# Side-chain swaps in a nanobody against a DUF309 protein

The target was a DUF309 domain-containing protein from Bacillales.

Target sequence: MHPYHHPLFVKFIVYFNENQDFFECHEVLEEYWKSLPNSDKQHPLTAFILLSTGMYHWRRRNFTGAEKTLQKAVLKFMNFKLHAPDFTEEIDMHQLIADAKLAFSQSKERSSFSPFPIHVSSATLASHVNEMVTSIELLPFGSDAVIHKHMLRDRSDILRKREEKKKSR

Starting nanobody, numbered sequentially rather than by an antibody scheme: EVQLLESGGGLVQPGGSLRLSCAASGRLFDFDSLAWFRQAPGKERELVSEITRRGNTYYADSVKGRFTISRDNSKNTLYLQMNSLKPEDTAVYYCNAQRIVNDKLELYWGQGTLVTVSS

In silico complex, binder last:
């Protein structure tokens, strides 16, 4: 099975394209990456993780975080394109790299958030994406829950960890 | 440091042609890739065409067969020949140059040149 047909990668595309839920993009990609026996920082999935993280930061006006993270994503995609051509057959990597370069430049200039879609070029992957859209419950596009999800989740996790530490002392 | 200056934009009728130029203050060969982007009113900036140092070219589907990217290393100039222009080609066109120096991505943008395709 092609790596981009894996359900977690398909979910990433749905979150990225349908409601720009970049927090969930990061989460499903990180889960996929960690599930691999050879998961390391050079794995192609790390480029998509960095892209998701950078877009999340940019929308929330963390321009410094977005700039640094998107630069890393672009550099990894460029290396990935040169050394992993089989991964380029399912999506338009040329357009993706161009869009990521623009996002990096605009973040550096502190421009307003400007989203872009991932262009699927494979009929098989497009079919998987369409099926996944019907099975996932998506938060509304542009909602506070999507834009600020990291902050809401992190606060909840911090409070839960504090309560657990109190009980164990 | 590197300056990019676009020229050749203007008003043209549908079906017409224009040639855009982008003059660089440095050597074009020093860049890993050179590209044209465009931004139509109310839209996001998008890739139109790219040429790599080795001469490999890319064209967005919307311009394939009508636009041609080229470069002249002796003049340090990037070109975009635009034929069979359509109203939907109306946009500000930006020159872009990319290189990697000391593991850092350097991107340079021109100020843009306006192309208007209208009756």
């Amino acid at each position: 099975m092609h790596p981009y047909h894996h359900p977690l990668f398909v979910k990433f595309i749905v979150y990225f394209n349908e409601n720009q839920d970049f927090f969930e993009c990061h989460e499903v990609l990180e889960e996929y990456w960690k599930s691999l026996p050879n998961s390391d920082k050079q794995h192609p999935l790390t480029a998509f993780i960095l892209l998701s993280t950078g877009m999340y930061h940019w929308r929330r006006r963390n321009f410094t975080g977005a700039e640094k993270t998107l630069q890393k994503a672009v550099l990894k995609f460029m290396n990935f394109k040169l050394h992993a051509p089989d991964f380029t057959e399912e999506i338009d990597m040329h357009q993706l790299i161009a869009d990521a370069k623009l996002a990096f430049s605009q973040s550096k200039e502190r421009s307003s958030f400007s989203p872009f879609p991932i262009h699927v070029s494979s009929a098989t992957l497009a079919s998987h994406v369409n099926e996944m859209v019907t099975s996932i419950e998506l938060l509304p596009f542009g909602s506070d829950a999507v834009i600020h999800k990291h902050m809401l989740r992190d606060r909840s996790d911090i409070l839960r960890k504090r309560e657990e530490k109190k009980k164990s002392r | 440091e590197v300056q990019l200056l676009e020229s050749g934009g203007g008003l043209v009728q549908p079906g017409g042609s224009l040639r855009l130029s982008c003059a660089a203050s440095g050597r074009l060969f020093d860049f890993d890739s050179l590209a044209w982007f465009r931004q139509a009113p109310g839209k996001e900036r998008e890739l139109v065409s790219e040429i790599t140092r080795r001469g490999n070219t890319y064209y967005a589907d919307s311009v394939k067969g009508r636009f041609t990217i080229s470069r002249d290393n002796s003049k340090n100039t990037l070109y975009l020949q635009m034929n069979s222009l359509k109203p939907e080609d109306t946009a500000v066109y930006y020159c872009n140059a990319q290189r990697i120096v000391n593991d850092k991505l350097e991107l340079y943008w021109g100020q843009g040149t306006l192309v208007t395709v209208s009756s």

All structures and effects on binding reported here were computed, not measured.

## 1. K104H

Against the starting nanobody, the first baseline, K104H tied on predicted affinity and was not kept. Binder Lys104, in CDR3, only grazed target Gln71, as did histidine, suggesting that this side chain contributed little.

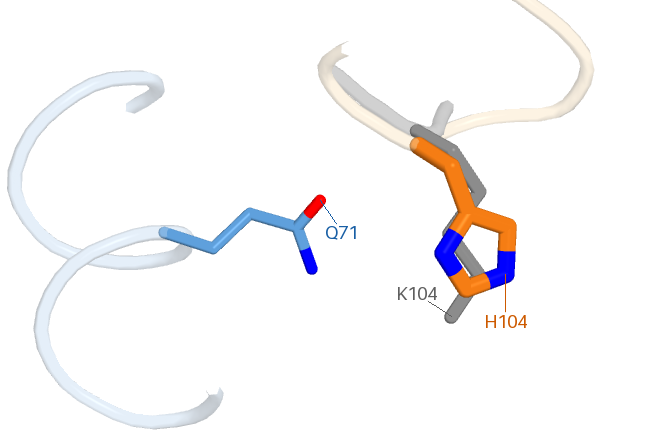
K104H beside target Gln71, with the old side chain gray, the new one orange and the target blue. Only one of the repeated predictions is pictured each time, with dashes for its possible hydrogen bonds; the description keeps to bonds found in a majority of the models.

## 2. L105Q

The L105Q swap sharply decreased predicted affinity. In CDR3, binder Leu105 had packed against target Gln71, Val74, Leu75 and Phe104, while its backbone hydrogen-bonded to Gln71. The variant could not be placed reliably on the target. A polar amide was probably a poor match for this largely hydrophobic patch.

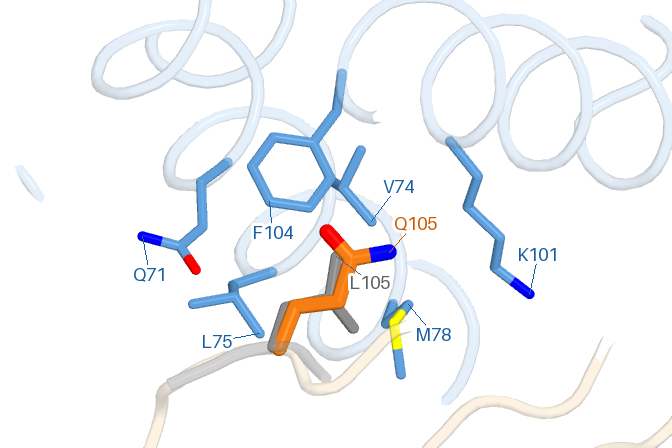
L105Q overlaid on the earlier pose, with target Gln71, Val74, Leu75 and Phe104.

## 3. Q98Y

Q98Y yielded a binder predicted to be about equivalent to the baseline, which stayed in place. Binder Gln98, in CDR3, lay against target Met78 and Lys101 and hydrogen-bonded to the lysine. Tyrosine kept the packing without the bond, so the bond appeared replaceable.

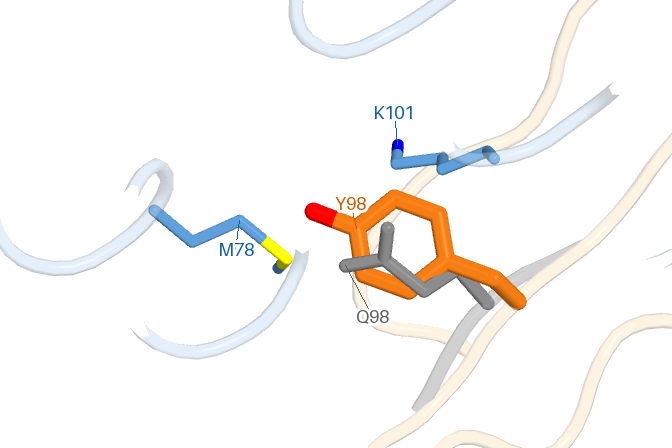
Q98Y with target Met78 and Lys101.

## 4. L107A

The L107A design underperformed the baseline by a wide margin in predicted binding. Binder Leu107, also in CDR3, had rested on target Lys101 and Phe104, and with alanine no dependable pose emerged. A lone methyl group presumably could not cover the lysine's aliphatic stem and the neighboring ring.

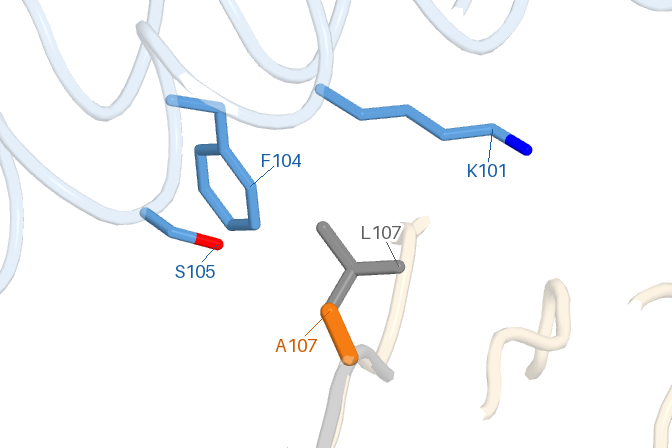
L107A overlaid on the earlier pose, with target Lys101, Phe104 and Ser105.

## 5. Y58Q

With Y58Q, the binder was expected to be far looser than the baseline. Binder Tyr58, in CDR2, had packed against target His94, and the glutamine variant's placement was uncertain. A flexible amide may have been unable to replace the ring's broad, rigid surface.

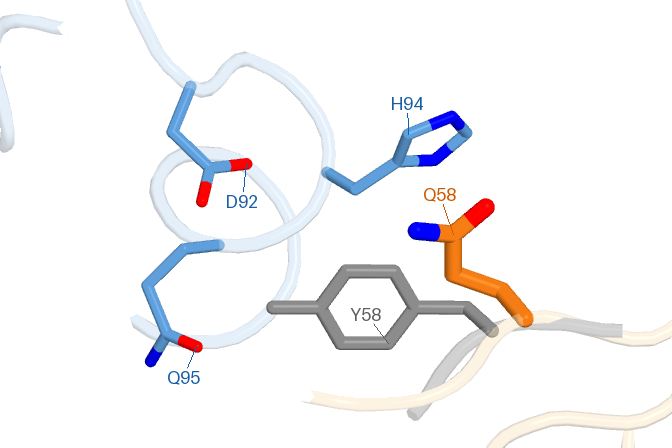
Y58Q with target Asp92, His94 and Gln95.

## 6. K104E

The K104E variant tied with the baseline on predicted affinity and was set aside. Like lysine, glutamate at binder position 104 merely brushed target Gln71. Tolerance of a charge reversal reinforced the view that this position was peripheral.

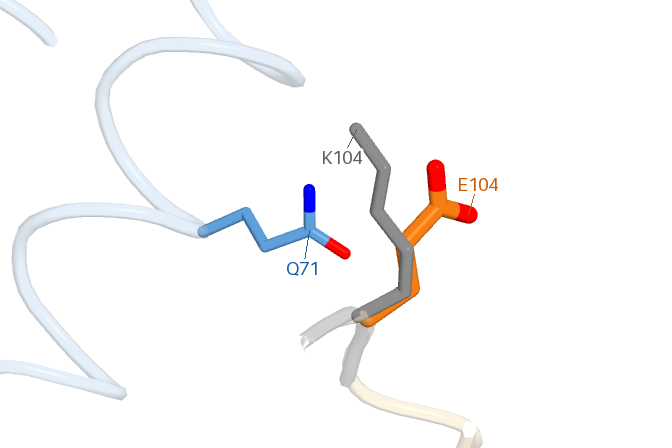
K104E beside target Gln71.

## 7. Y58N and L105Y

Together, Y58N and L105Y greatly decreased predicted affinity, leaving no trustworthy pose. The swaps removed the binder ring that lay on target His94 and put a bulky phenol where leucine had met target Val74, Leu75 and Phe104. This design could not apportion the loss between them.

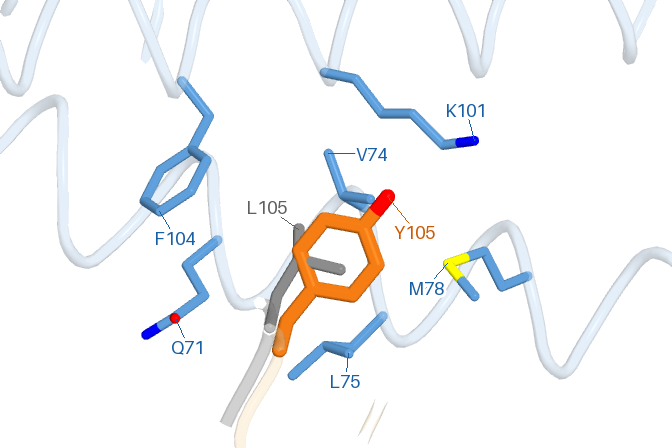
L105Y overlaid on the earlier pose, with target Gln71, Val74, Leu75 and Phe104.

## 8. E50N and Q98M

Applied together, E50N and Q98M yielded a much looser binder in the prediction. Binder Glu50, in CDR2, had hydrogen-bonded to target His94 and formed a salt bridge with target Lys101, which also hydrogen-bonded to binder Gln98. The variant's position on the target was unresolved. Taking both polar partners from Lys101 may have been costly, but neither swap was isolated.

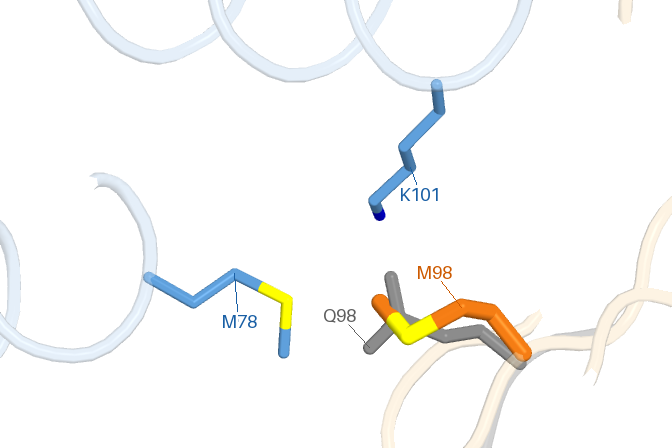
Q98M overlaid on the earlier pose, with target Met78 and Lys101.

## 9. L105I and L107F

The pair L105I and L107F underperformed the baseline in predicted binding. Binder Ile105 retained leucine's contacts, and binder Phe107 added target Ser105 to the existing packing on Lys101 and Phe104. However, binder Gln98 lost contact with target Met78. The altered shapes may have shifted CDR3, though neither swap could be singled out.

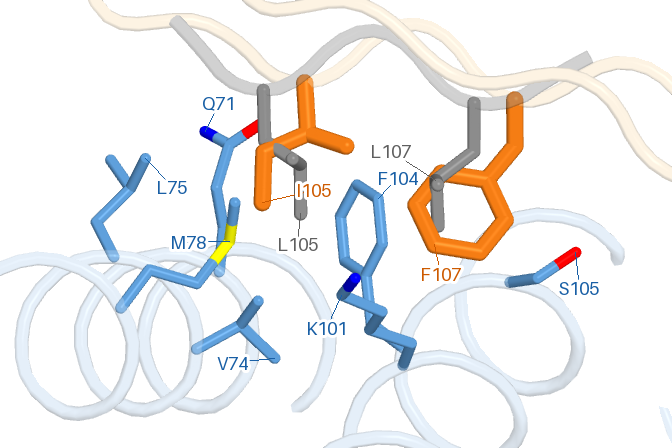
L105I and L107F with target Gln71, Val74, Leu75, Lys101, Phe104 and Ser105.

## 10. T52S

With T52S, the binder was expected to be tighter, and it became the new baseline. Neither threonine nor serine at this CDR2 position touched the target consistently, so direct contacts did not explain the gain. In the new baseline, binder Tyr58 also hydrogen-bonded to target Asp92, which might reflect a small adjustment of the loop.

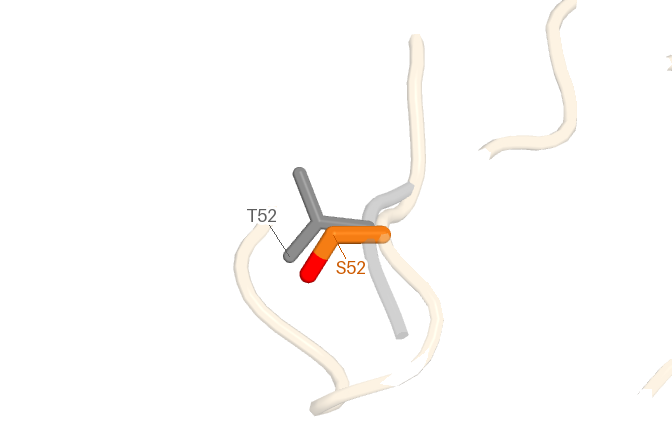
T52S, with no target residue close enough to be drawn.

## 11. S33K

Against the Ser52 baseline, S33K tied on predicted affinity and was not adopted. Binder Ser33, in CDR1, had only skimmed target Lys101, and the new lysine made no lasting contact. The salt bridge from binder Glu50 to Lys101 disappeared, so that bridge seemed dispensable in this setting.

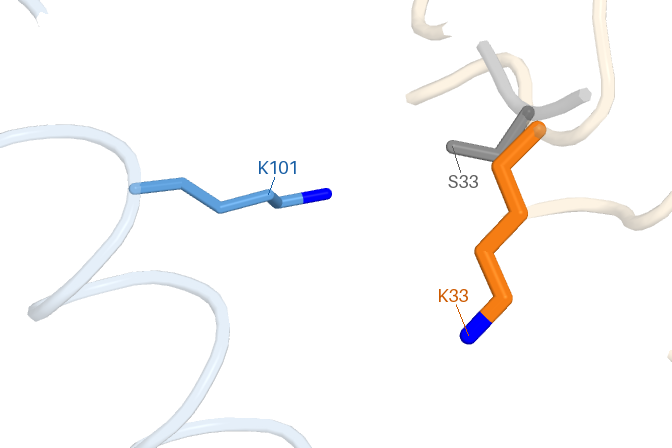
S33K beside target Lys101.

## 12. Y58N

On its own, Y58N steeply decreased predicted affinity. Binder Asn58 still packed on target His94 but lacked tyrosine's hydrogen bond to target Asp92. The shorter side chain probably offered too little reach and surface.

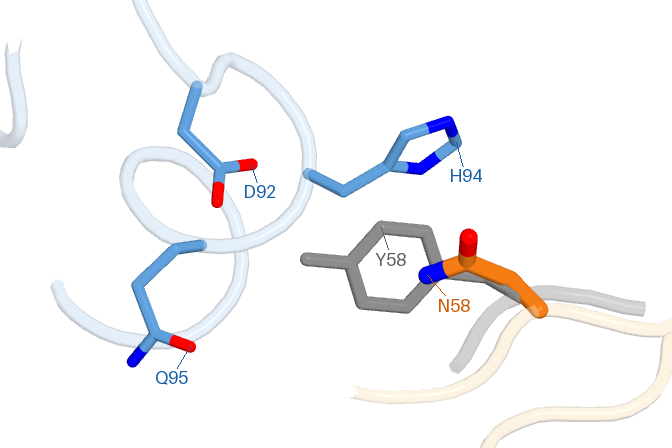
Y58N with target Asp92, His94 and Gln95.

## 13. L105F

L105F yielded a binder predicted to be far looser, with no reliable pose. In this baseline, binder Leu105 had packed on target Gln71, Val74 and Phe104 and kept its backbone bond to Gln71. Since both polar glutamine and nonpolar phenylalanine fared badly, the site appeared to select for size and shape as well as hydrophobicity.

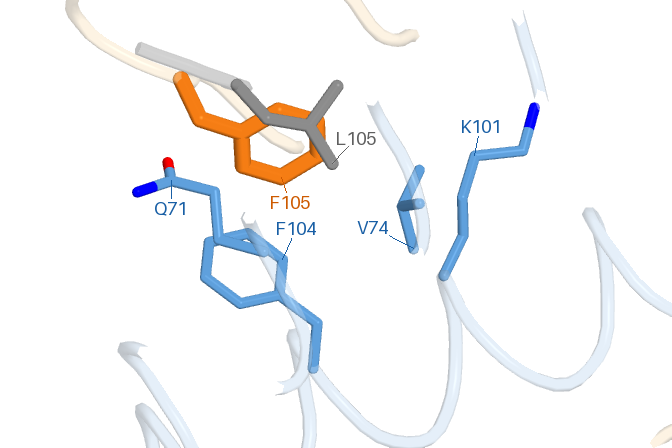
L105F overlaid on the earlier pose, with target Gln71, Val74, Lys101 and Phe104.

## 14. Y58D

The Y58D design fell far short of the baseline in predicted binding. Binder Asp58 remained against target His94, but the hydrogen bond to target Asp92 was gone. Repulsion between the carboxylates was possible, although the similar result with neutral asparagine pointed to loss of the phenol as the shared cause.

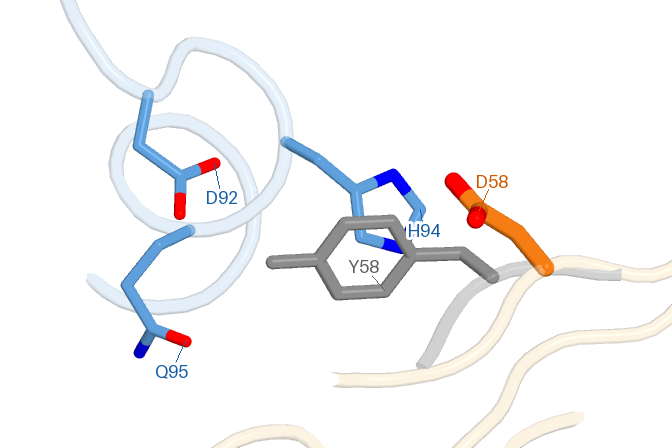
Y58D with target Asp92, His94 and Gln95.

## 15. Y58I and Q98E

With Y58I and Q98E, the binder was expected to be much looser than the baseline. Binder Ile58 packed on target His94 but could not hydrogen-bond to Asp92. Binder Glu98 formed a salt bridge with target Lys101 while giving up glutamine's packing on Met78 and Lys101. The new charge pair did not rescue the design, and the swaps' separate effects were unknown.

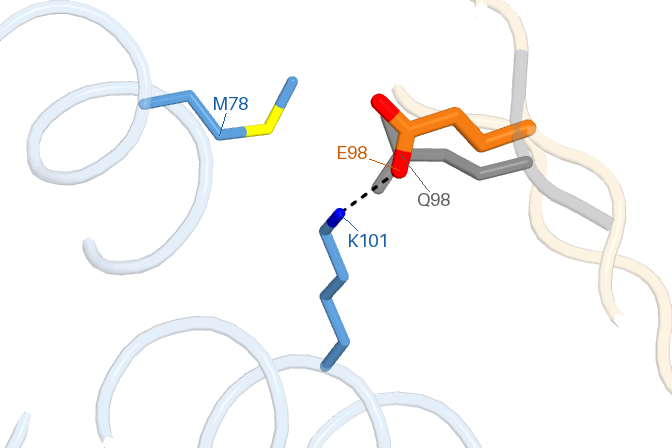
Q98E with target Met78 and Lys101.

## 16. Q98M and I100V

The variant carrying Q98M and I100V won on predicted affinity and replaced the baseline. Binder Met98 kept contact with target Met78 but lost both the packing and the hydrogen bond to Lys101. Also in CDR3, binder Val100 touched target Leu75, whereas isoleucine had reached Met78 as well.

The reduced contacts did not explain the gain, and neither swap could be credited alone. The result did show that Met98 was tolerated in a binder that, unlike design 8, retained Glu50.

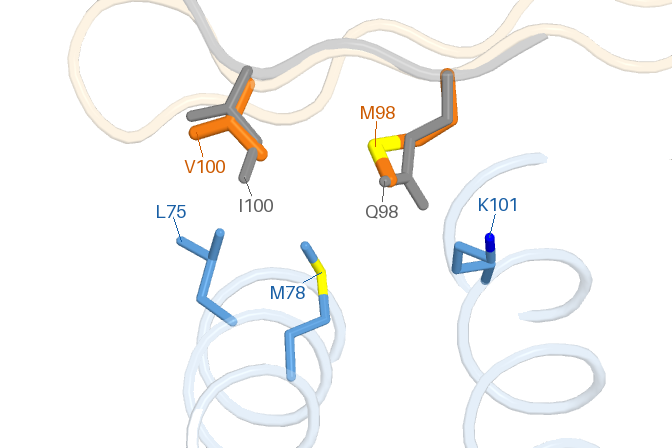
Q98M and I100V with target Leu75, Met78 and Lys101.

## 17. M98F

The M98F swap increased predicted affinity further and was kept. Binder Phe98 packed on both target Met78 and Lys101, where methionine had reached only Met78. Elsewhere, binder Tyr58 gained a hydrogen bond to target Gln95. In the binder framework, Glu44 gained packing on target Ser114, and Phe37 moved from target Ala98 to Leu102.

The ring plausibly filled the space between Met78 and the lysine stem. Tyrosine had only tied with glutamine in design 3, so its hydroxyl or the different residues at binder positions 52 and 100 may have mattered.

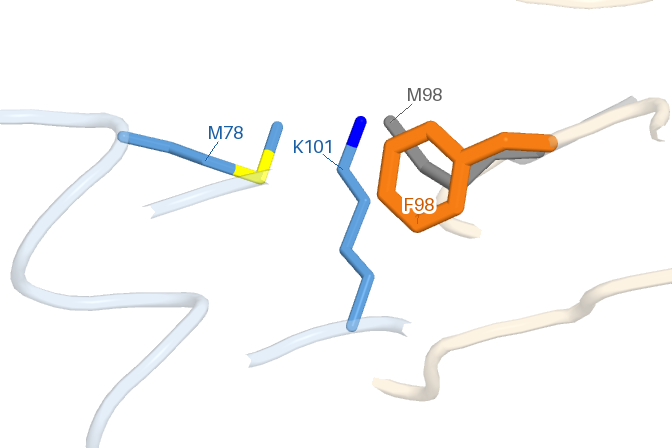
M98F with target Met78 and Lys101.

## Final design and target preferences

Design 17 was the best overall. It carried T52S, Q98F and I100V, had a confidently modelled interface, and was predicted to bind far more tightly than the starting nanobody.

Final sequence: EVQLLESGGGLVQPGGSLRLSCAASGRLFDFDSLAWFRQAPGKERELVSEISRRGNTYYADSVKGRFTISRDNSKNTLYLQMNSLKPEDTAVYYCNAFRVVNDKLELYWGQGTLVTVSS

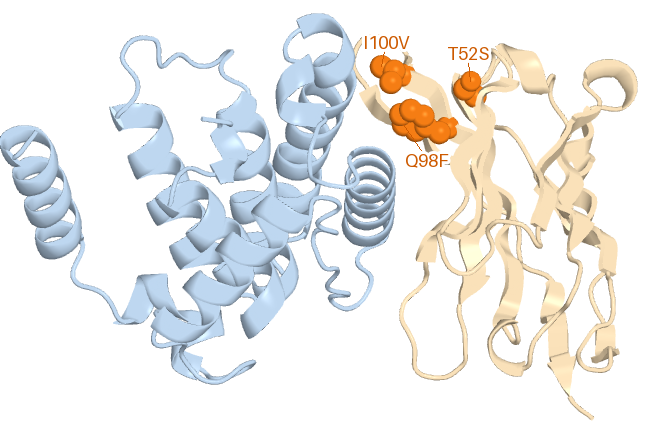
The final complex, with the target pale blue, the binder pale orange and side chains that differ from the start as orange spheres.

The predictions favored nonpolar CDR3 side chains fitted to the target's helices. Binder Leu105 suited target Gln71, Val74, Leu75 and Phe104, and binder Leu107 covered target Lys101 and Phe104. Binder Phe98 spanned target Met78 and Lys101, while binder Val100 lay on Leu75 and, in the final model, Met78.

In CDR2, they favored tyrosine at position 58, with its ring on target His94 and hydrogen bonds to Asp92 and Gln95. Serine was preferred to threonine at position 52, apparently indirectly. Binder Glu50 paired with target His94 and Lys101, though its individual importance was unresolved. Framework residues Phe37, Glu44, Arg45, Leu47 and Trp109 completed the interface at target Ala98, Leu102, Ser105 and Ser114, but were never varied.

The predictions argued against replacing binder Tyr58, placing polar or aromatic side chains at binder position 105, shrinking Leu107 to alanine, or removing both polar partners of target Lys101 at once. Changing the charge at binder positions 33 and 104 brought no predicted benefit.